Reading a Nanobody Interface on a Bacteriocin-Protection Protein

A phenylalanine on a helix is the most distinctive feature of this site: a broad aromatic face, with a basic lysine one helical stretch away and a glycine-containing loop close by. The target is a bacteriocin-protection protein from the TACK group of archaea, and the binder is a nanobody.

Target sequence: MSEPIGKEFLNREEWRKWLEDNSFCENEVWVIIRKKKSGRKGLQYPEAVEEAICFGWIDSKMQSLDISSFRQRFSPRKKGSIWSKINKETAEKMIQEGKMMASGFEKVNEAKSNGKWAIAYSSKTAPAIPNDLARALKENEPAWSNFKTFSNSTKLQYIYWIINTKKDETRRKRINAVVKKASQKRVTQV

Starting nanobody sequence: QVQLQESGGGLVQAGGSLRLSCAASGGTSSIEAMGWFRQAPGKEREFVAASFIDSDFTYYADSVRGRFTISRDNAKNTVYLEMNSLKPEDTAVYYCAARLRRSRRLRSSERLAFWGQGTQVTVSS

Computed backbone of the complex, before any changes:
């Protein structure tokens, strides 16, 4: 909890300026967003995501600050990450509006080349768990119980990480890694 | 102000080729990207290809990848679109677009885009 609270931007233009100046060399930023009900004007979450995608960045963790504001973590999209349907649609909108930067296009190209673009997920659909992963998790309670409590997007990230392998040895190593992660309680860090 | 002049459109038979050109003039030193969009009758304008001034990076819409090639001549401030294996579905008005680098002064991002008047490409079957 000792980390700086975050940066606040007056509008999407200030946020885009920050991304232009910093996105190639920074690893993260926490953006303070005031809820519309607060009566304060400022950068809004949908706009923040749109501009971030243009530079190959993505939103992740969100933390409440108080009843009228929260902070949103943005960081570069990691190689091989999965894409939500909403983020795919947002990237398409930014391309059509002429706002996409080379770094954003590179992340879209990566997603197309590794199949993640074509299978962009919806967070509302429960994913099918591969039989070998399910068996490994069930053999290691509490891993199975914990895995079932993960969000659909988290489950999909693990599942796609596992199925995007060509060698059985690599697949087995990744299954074991997911089982180990799920065996830790949800509050376990590091 | 940046001004964009397209040329090279016309009528061609399916399977044929055309080369479009777009010359930029005016405050061209601030251009960071140039590209092409197209609009067929009754359809929304769609992205075709982009080229970035500071790199060799290019990007293509899926519908044209492998058939179209974007290139540029920075000395002439000109971008080209070589269109091969043309299909009737490629019939559209093709627009050149340029995006400027944001200056240190804060401006609306919508004011950084400039468009040409368009050139008609018609592909007959």
């Amino acid at each position: 909890m000792s980390e700086p609270i975050g940066k606040e931007f007056l509008n999407r233009e200030e946020w885009r300026k920050w991304l232009e100046d910093n996105s190639f060399c920074e690893n993260e930023v926490w953006v303070i967003i005031r809820k519309k009900k607060s009566g304060r004007k400022g950068l809004q979450y949908p706009e923040a995501v749109e501009e971030a995608i243009c530079f190959g960045w993505i939103d992740s963790k969100m933390q409440s600050l108080d009843i009228s504001s929260f902070r949103q973590r943005f960081s570069p999209r990691k190689k091989g990450s999965i894409w939500s349907k909403i983020n795919k649609e947002t990237a398409e909108k930014m391309i059509q509006e002429g706002k996409m930067m080379a770094s954003g296009f590179e992340k879209v190209n990566e997603a197309k080349s590794n199949g993640k673009w074509a299978i962009a997920y919806s967070s509302k659909t429960a994913p099918a768990i591969p039989n070998d992963l399910a068996r490994a998790l069930k053999e290691n309670e509490p891993a199975w119980s914990n895995f079932k409590t993960f969000s659909n997007s988290t489950k999909l990230q693990y599942i796609y990480w596992i199925i995007n392998t060509k060698k059985d040895e690599t697949r087995r190593k990744r299954i074991n890694a997911v089982v180990k992660k799920a065996s830790q309680k949800r509050v376990t860090q590091v | 102000q940046v001004q964009l002049q397209e040329s090279g459109g016309g009528l061609v038979q399916a399977g044929g080729s055309l080369r479009l050109s777009c010359a930029a003039s005016g405050g061209t030193s601030s251009i960071e990207a140039m590209g092409w969009f197209r609009q067929a009758p009754g359809k929304e304008r769609e992205f075709v290809a982009a080229s970035f001034i500071d790199s060799d990076f290019t990007y293509y819409a899926d519908s044209v990848r492998g058939r179209f090639t974007i290139s540029r001549d920075n000395a002439k401030n000109t971008v080209y679109l070589e269109m091969n294996s043309l299909k009737p579905e490629d019939t559209a008005v093709y627009y050149c677009a340029a995006r400027l680098r944001r200056s240190r002064r804060l401006r609306s991002s919508e004011r950084l885009a400039f468009w040409g008047q368009g050139t008609q490409v018609t592909v007959s079957s």

Residues are numbered sequentially along each chain, so antibody numbering schemes do not apply. Structures and outcomes alike are computed; no laboratory measurement of affinity supports them.

The phenylalanine is F105 of the target. In the starting design, binder residues F47, F52, F57 and Y59 all packed against it. Y59 also hydrogen-bonded to target K112, which formed a salt bridge with binder D62. At the target loop G98 to M101, binder R99 hydrogen-bonded to the backbone of G98 and M100, although it lay near the like-charged target residue R16. The starting design was the first current lead.

Design 1. This design carried F52E + F57A in CDR2 and R104L + S109G in CDR3. Once these mutations are considered, predicted binding to the target is expected to decrease greatly relative to the current lead. F52 had packed on target M101, A102 and F105, and F57 on A102, F105 and E106; R104 and S109 had made only marginal contacts. The variant had no confidently modelled placement. A likely reason is that a charged glutamate and a small alanine are poor substitutes for two aromatic rings on a largely nonpolar surface. The four mutations were not separated, and the lead stayed unchanged.

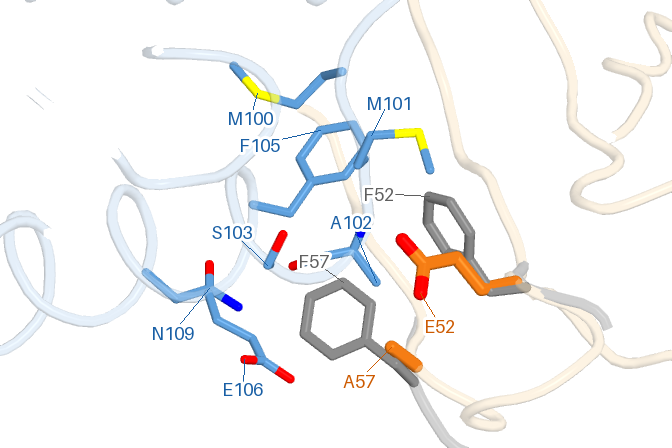
F52E and F57A (orange) over the earlier side chains (gray), laid onto the earlier design's pose, with target residues including M101, A102, F105 and E106 in blue. Each close-up shows one of several predicted models, with close polar atoms joined by dashes; a bond that most other predictions lack is treated as absent in the text.

Design 2. A single CDR3 mutation, R111P, was made. One would expect this variant, compared with the current lead, to bind the target more tightly, by prediction. Neither the arginine nor the proline had a steady contact with the target, and the packing of binder E32 on M101 was reduced to a marginal touch. The contacts therefore do not explain the gain. R111P was carried forward.

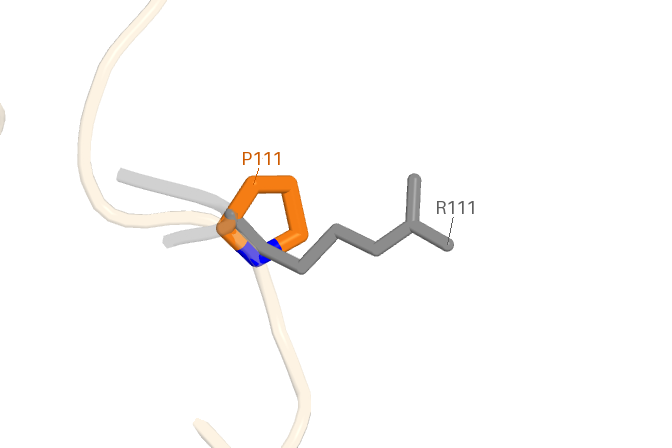
R111P in CDR3, with no target residue close enough to be drawn.

Design 3. Four mutations came together: E32I in CDR1, F52K and Y59H in CDR2, and R99G in CDR3. Predicted binding to the target was assessed, and the variant was modelled as binding far less strongly than the current lead. The replaced side chains included F52, on the M101, A102 and F105 surface; Y59, with its packing on F105 and N109 and its hydrogen bond to K112; and R99, with its bonds to the loop backbone. Glycine has no side chain with which to replace those last bonds, which may have contributed. No reliable new arrangement was modelled, and none of the mutations was kept.

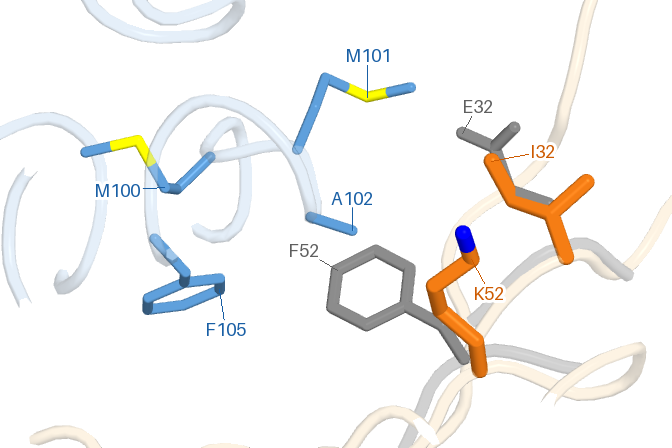
F52K and E32I laid onto the earlier design's pose, near target residues M100, M101, A102 and F105.

Design 4. The same four positions were changed differently, as E32R + F52L + Y59R + R99H. Once this variant is considered, predicted binding is expected to decrease greatly relative to the current lead. E32 had been only marginally in contact with M101, whereas F52, Y59 and R99 had all made substantial contacts. At position 59, arginine would bring a positive charge towards the positively charged K112, a plausible source of trouble. The complex was not placed with confidence, so the individual effects remain unresolved. The lead was retained.

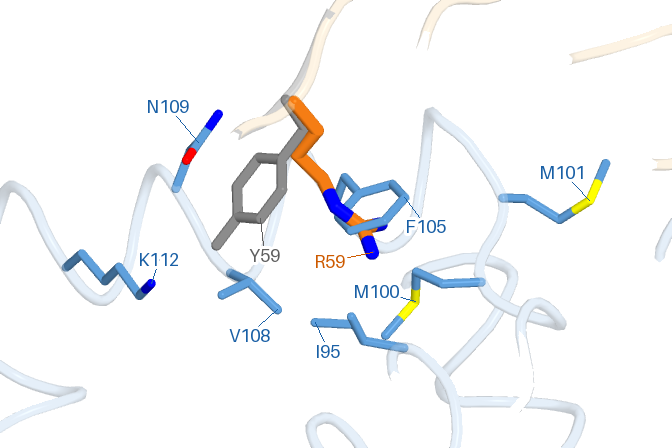
Y59R laid onto the earlier design's pose, with target residues including F105, N109 and K112.

Design 5. Here F52Y + Y59V in CDR2 accompanied S108D in CDR3. One would expect this variant, compared with the current lead, to bind the target much more weakly, by prediction. Tyrosine at 52 keeps an aromatic ring, but valine at 59 cannot form the side-chain hydrogen bond that Y59 made to K112. That loss may have mattered, though the mutations were not tested apart. S108 had no steady target contact beforehand, and the model gave no dependable contacts for the variant. The lead did not change.

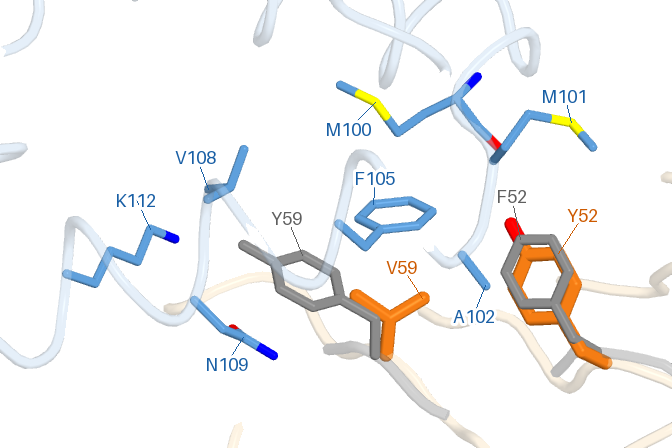
F52Y and Y59V laid onto the earlier design's pose, near target residues including M101, F105, N109 and K112.

Design 6. The mutations were F52R + F57I in CDR2 and R99F + S108G in CDR3. Predicted binding to the target was assessed, and the variant was modelled as binding far less strongly than the current lead. R99 had hydrogen-bonded through its side chain to the backbone of G98 and M100. Phenylalanine cannot make such side-chain bonds, which may help explain the result, but the two CDR2 phenylalanines were replaced as well. With no trustworthy pose for the variant, the contributions cannot be divided. The lead remained in place.

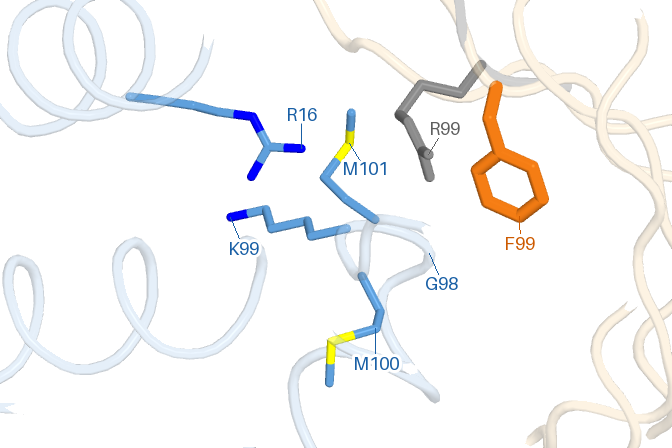
R99F laid onto the earlier design's pose, near target residues R16, G98, K99, M100 and M101.

Design 7. Three CDR2 mutations, A50M + F52Y + F57V, were joined by R99M in CDR3. Once this variant is considered, predicted binding is expected to decrease greatly relative to the current lead. Small A50 had packed on F105, beside the surfaces covered by F52 and F57. Methionine is much larger than alanine and may have crowded this region. R99's polar contacts with the loop were also at stake, however, and the modelled placement was too uncertain to show which change mattered. Nothing was carried forward.

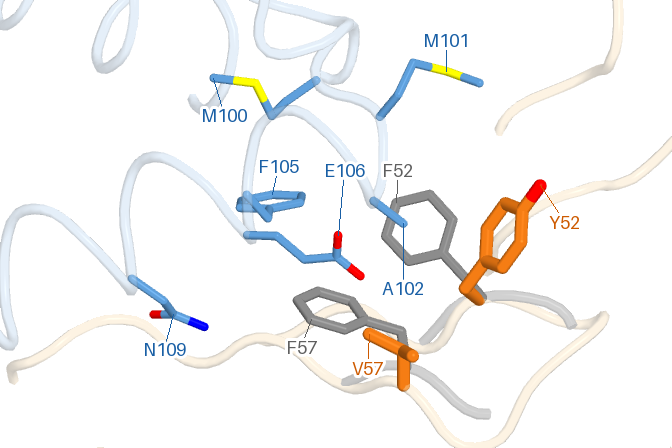
F52Y and F57V laid onto the earlier design's pose, near target residues including M101, A102, F105 and E106.

Design 8. This design combined F57L + Y59N in CDR2 with S108V in CDR3. One would expect it, compared with the current lead, to bind the target much more weakly, by prediction. This time the contacts could be read. L57 still packed on A102 and E106 but no longer on F105. N59 kept its packing on F105 but lost its contact with N109 and its hydrogen bond to K112. Position 108 lacked a steady contact before and after. Asparagine's smaller, non-aromatic side chain offers a plausible partial explanation. The lead was kept.

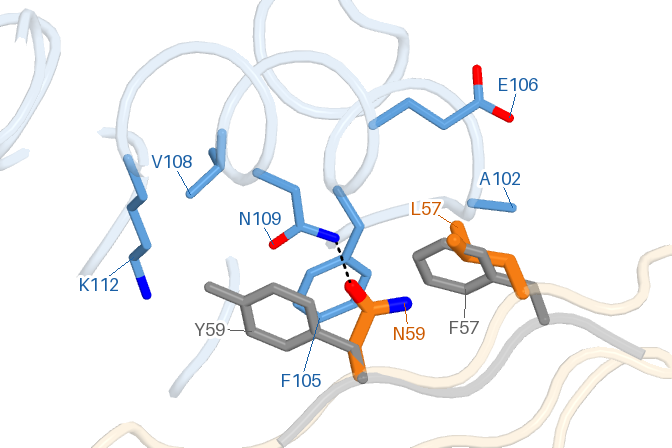
F57L and Y59N, with target residues including A102, F105, E106, N109 and K112.

Design 9. F57L in CDR2 was combined with R105G + L106S in CDR3. Predicted binding to the target was assessed, and the variant was modelled as binding more strongly than the current lead. L57 packed on A102, F105 and E106, just as F57 had. Position 105 had no steady contact in either form, while S106 just reached K17. The unchanged S108 gained packing and a hydrogen bond to E14, a polar contact that may have helped. The gain belongs to the combination, and all three mutations entered the new lead.

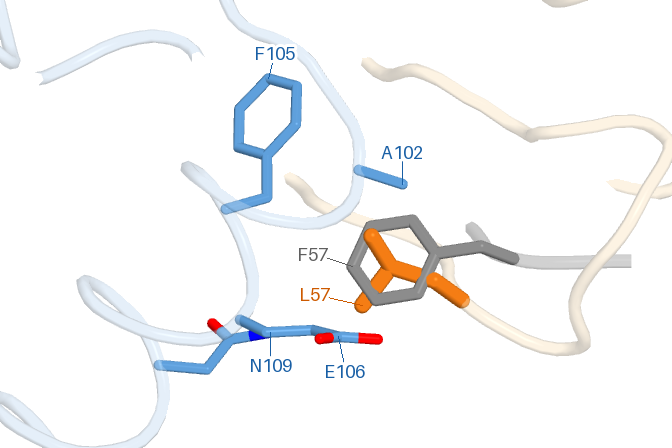
F57L near target residues A102, F105, E106 and N109.

Design 10. The mutations were Y59L in CDR2 and R99K + S108N + L112F in CDR3. Once this variant is considered, predicted binding is expected to decrease greatly relative to the current lead. In that lead, Y59 packed on I95, F105, V108 and N109 and hydrogen-bonded to K112; S108 contacted E13 and E14; and L112 only grazed E20. Leucine is nonpolar and cannot replace tyrosine's hydrogen bond, one possible cause. R99K kept the positive charge, but no confident arrangement emerged for the group. The lead stood.

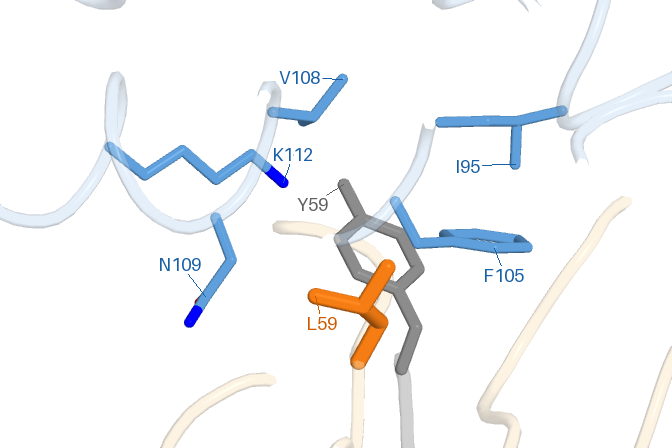
Y59L near target residues I95, F105, V108, N109 and K112.

Design 11. F52I in CDR2 was paired with R102Y + S106D in CDR3. One would expect this variant, compared with the current lead, to bind the target more weakly, by prediction. I52 kept its packing on A102 and F105 but lost M101. Y102 packed on R16 and E20, without the salt bridge that R102 had made to E20. D106 lost the slight touch on K17, and elsewhere F47's packing on F105 and S108's contacts with E14 disappeared. Loss of the charge pairing is a reasonable partial explanation, but the mutations remain entangled. None was adopted.

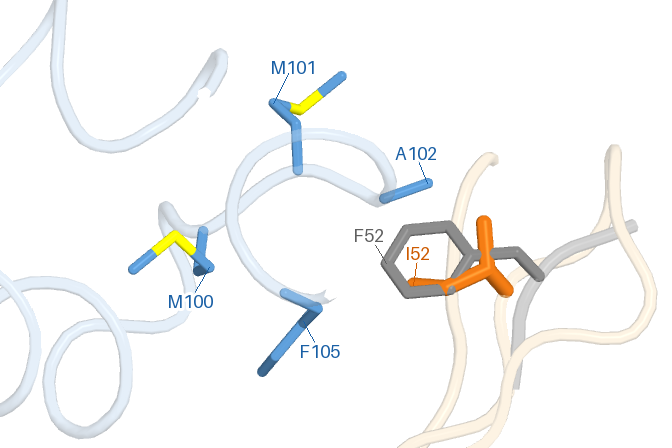
F52I near target residues M100, M101, A102 and F105.

Design 12. L57F + Y59R in CDR2 came with R102S in CDR3. Predicted binding to the target was assessed, and the variant was modelled as binding far less strongly than the current lead. L57F restored the starting residue at a position that touched A102, F105 and E106. Y59R replaced an aromatic, hydrogen-bonding residue, and R102S removed the positive partner of E20. Arginine at 59 again risked repulsion from K112, a possible contributor. The model offered no secure view of the new contacts, and the lead was unchanged.

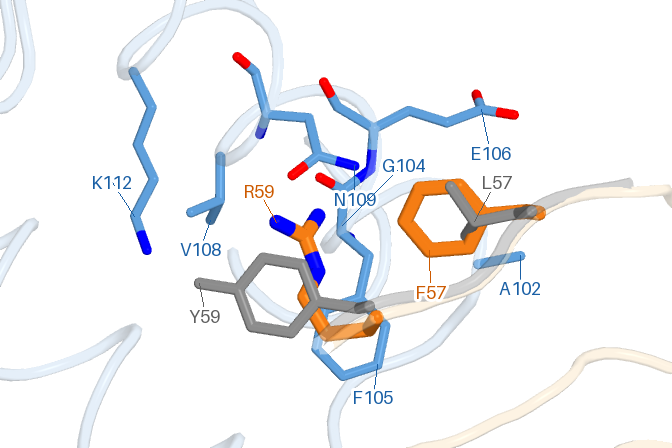
Y59R and L57F laid onto the earlier design's pose, with target residues including A102, F105, E106 and K112.

Design 13. This design changed each CDR once: E32M in CDR1, Y59W in CDR2 and S108N in CDR3. Once it is considered, predicted binding is expected to decrease greatly relative to the current lead. E32 had made only a marginal contact with M101, while S108 had packed on E13 and E14 and hydrogen-bonded to E14. Tryptophan preserves aromaticity at 59 but is larger than tyrosine, so poor accommodation of its bulk is possible. The complex could not be placed confidently, and the three effects were not isolated. The lead was retained.

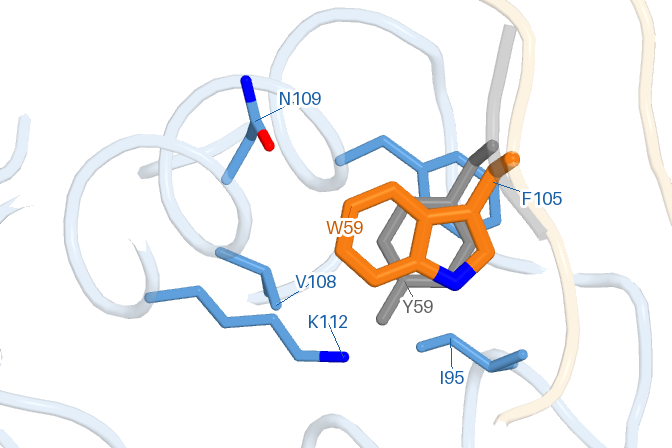
Y59W near target residues I95, F105, V108, N109 and K112.

Design 14. Y59L was now made alone in CDR2. One would expect this variant, compared with the current lead, to bind the target much more weakly, by prediction. The tyrosine had packed on I95, F105, V108 and N109 and hydrogen-bonded to K112. Leucine is nonpolar but lacks both the aromatic ring and the hydroxyl group, a likely reason for the loss. No confident placement was obtained, but here the predicted penalty can be assigned to this one substitution. Y59 stayed in the lead.

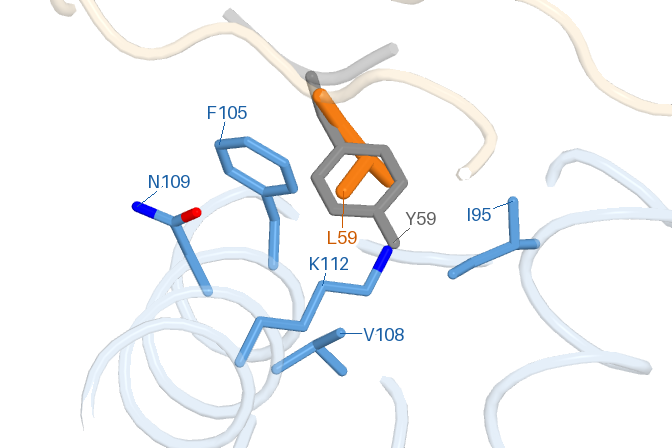
Y59L, tested alone, near target residues I95, F105, V108, N109 and K112.

Design 15. I53V in CDR2 was joined by S106W + S108P + A113L in CDR3. Predicted binding to the target was assessed, and the variant was modelled as binding more strongly than the current lead. W106 packed on E13 instead of just touching K17. P108 kept packing on E13 but lost the contacts with E14. L113 packed on G98, where A113 had made no steady contact, and L112 gained packing on K99. R102's packing on K17 was lost, and position 53 remained without a steady contact. The larger side chains at 106 and 113 may have added useful contact surface, but credit stays with the set. All four mutations were carried forward.

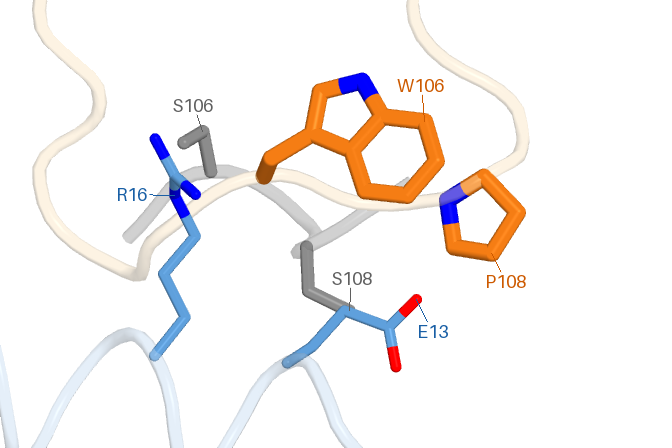
S108P and S106W, with the old binder laid onto the new pose, near target residues E13 and R16.

Design 16. One CDR3 mutation, P108Y, was made. Once this variant is considered, predicted binding is expected to stay about level with the current lead. P108 had packed on E13. Y108 packed on R12 and E13, hydrogen-bonded to R12 and E51, and made a backbone hydrogen bond to E13. These additional contacts did not translate into a clear predicted gain, and the contacts alone do not show why. The lead kept its proline.

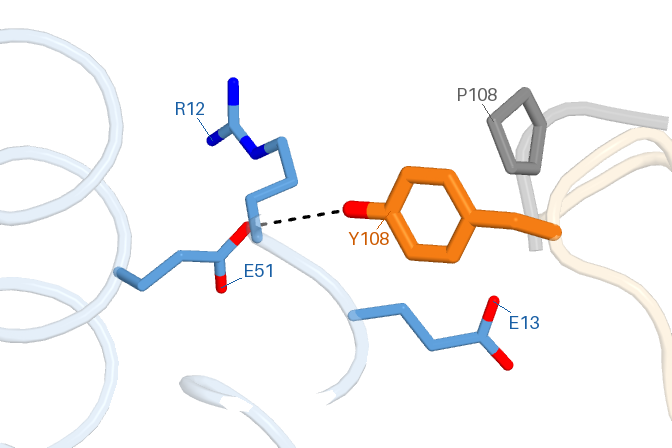
P108Y near target residues R12, E13 and E51.

Design 17. S55V + L57I in CDR2 were combined with P108S + L113V in CDR3. One would expect this variant, compared with the current lead, to bind the target more weakly, by prediction. V55 only grazed A102. I57 kept A102 and E106 but lost F105; S108 made only a slight contact with E13; V113 lost G98; and L112 lost its packing on K99. Reduced nonpolar contact, including the shorter side chain at 113, may have contributed. The drop cannot be assigned to any one mutation, and none was adopted.

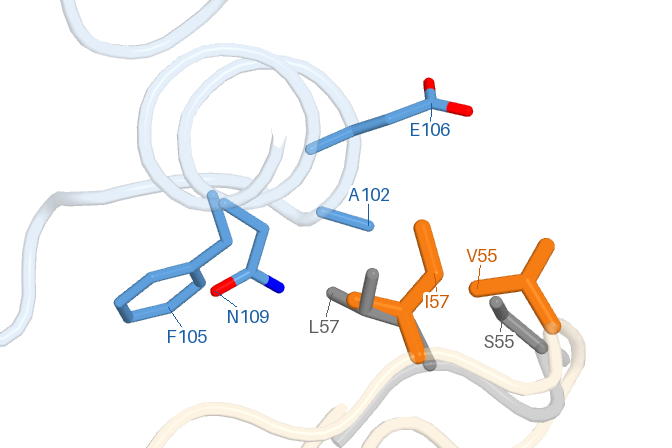
L57I and S55V near target residues A102, F105, E106 and N109.

Design 18. P108G was made alone in CDR3. Predicted binding to the target was assessed, and the variant was modelled as binding about as strongly as the current lead. Glycine, with no side chain to pack, barely met E13, while L112 and L113 lost their packing on K99 and G98. The level outcome suggests that these contacts are not individually decisive in the prediction, though it does not show why. The lead again kept P108.

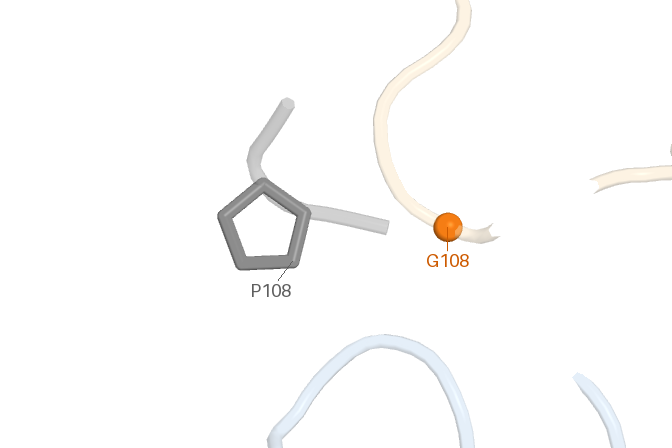
P108G, with the old binder laid onto the new pose and no target residue close enough to be drawn.

The overall best was therefore the lead established by design 15. It combines R111P, F57L, R105G, L106W, S108P, I53V and A113L, and is predicted to bind far more strongly than the starting design.

Final nanobody sequence: QVQLQESGGGLVQAGGSLRLSCAASGGTSSIEAMGWFRQAPGKEREFVAASFVDSDLTYYADSVRGRFTISRDNAKNTVYLEMNSLKPEDTAVYYCAARLRRSRGWRPSEPLLFWGQGTQVTVSS

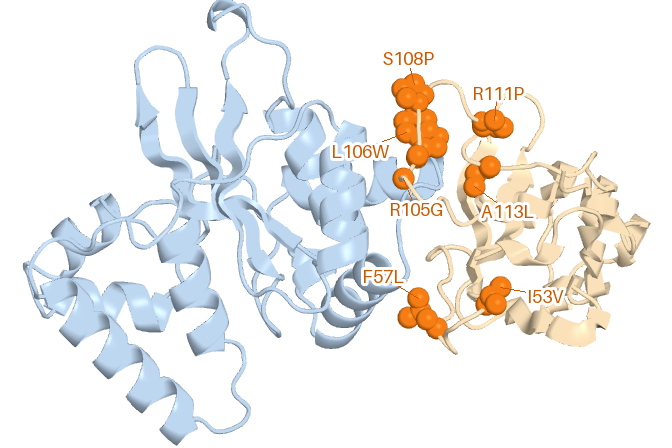
The whole final complex, with the target in pale blue, the binder in pale orange, and side chains that differ from the start as orange spheres.

What this target wants from a binder is, first, a well-matched surface around F105. The predictions most clearly favor tyrosine at binder position 59, where it can pack on F105 and its neighbors while hydrogen-bonding to K112. Leucine alone brought a large predicted loss. Histidine, arginine, valine, asparagine and tryptophan also appeared only in much weaker designs, though always with other mutations.

Phenylalanine at 52 is the best-supported choice for the M101, A102 and F105 surface. Every replacement tried there accompanied a predicted loss, but none was tested alone, so caution is needed even with charged residues. At 57, a sizeable nonpolar side chain is suitable: leucine sits in the final design and phenylalanine served earlier leads. Leucine's own benefit is unproven, since it appeared in both a stronger and a much weaker design.

Arginine at 99 is worth keeping for its hydrogen bonds to the loop backbone, despite the nearby R16. All its replacements, even lysine, came in much weaker designs, but never alone. D62, which was never varied, offers a negative partner for K112.

The CDR3 edge is more forgiving. Proline, tyrosine and glycine at 108 gave similar predicted binding, so extra contacts there should not be mistaken for extra affinity. Tryptophan at 106 and leucine at 113 belong to a favorable combination, not to proven individual gains. Proline at 111 was favored on its own, without a contact to explain it. Overall, the predictions favor preserving the F105 and K112 contacts first, avoiding positive charge at 59, and testing changes at the edge singly.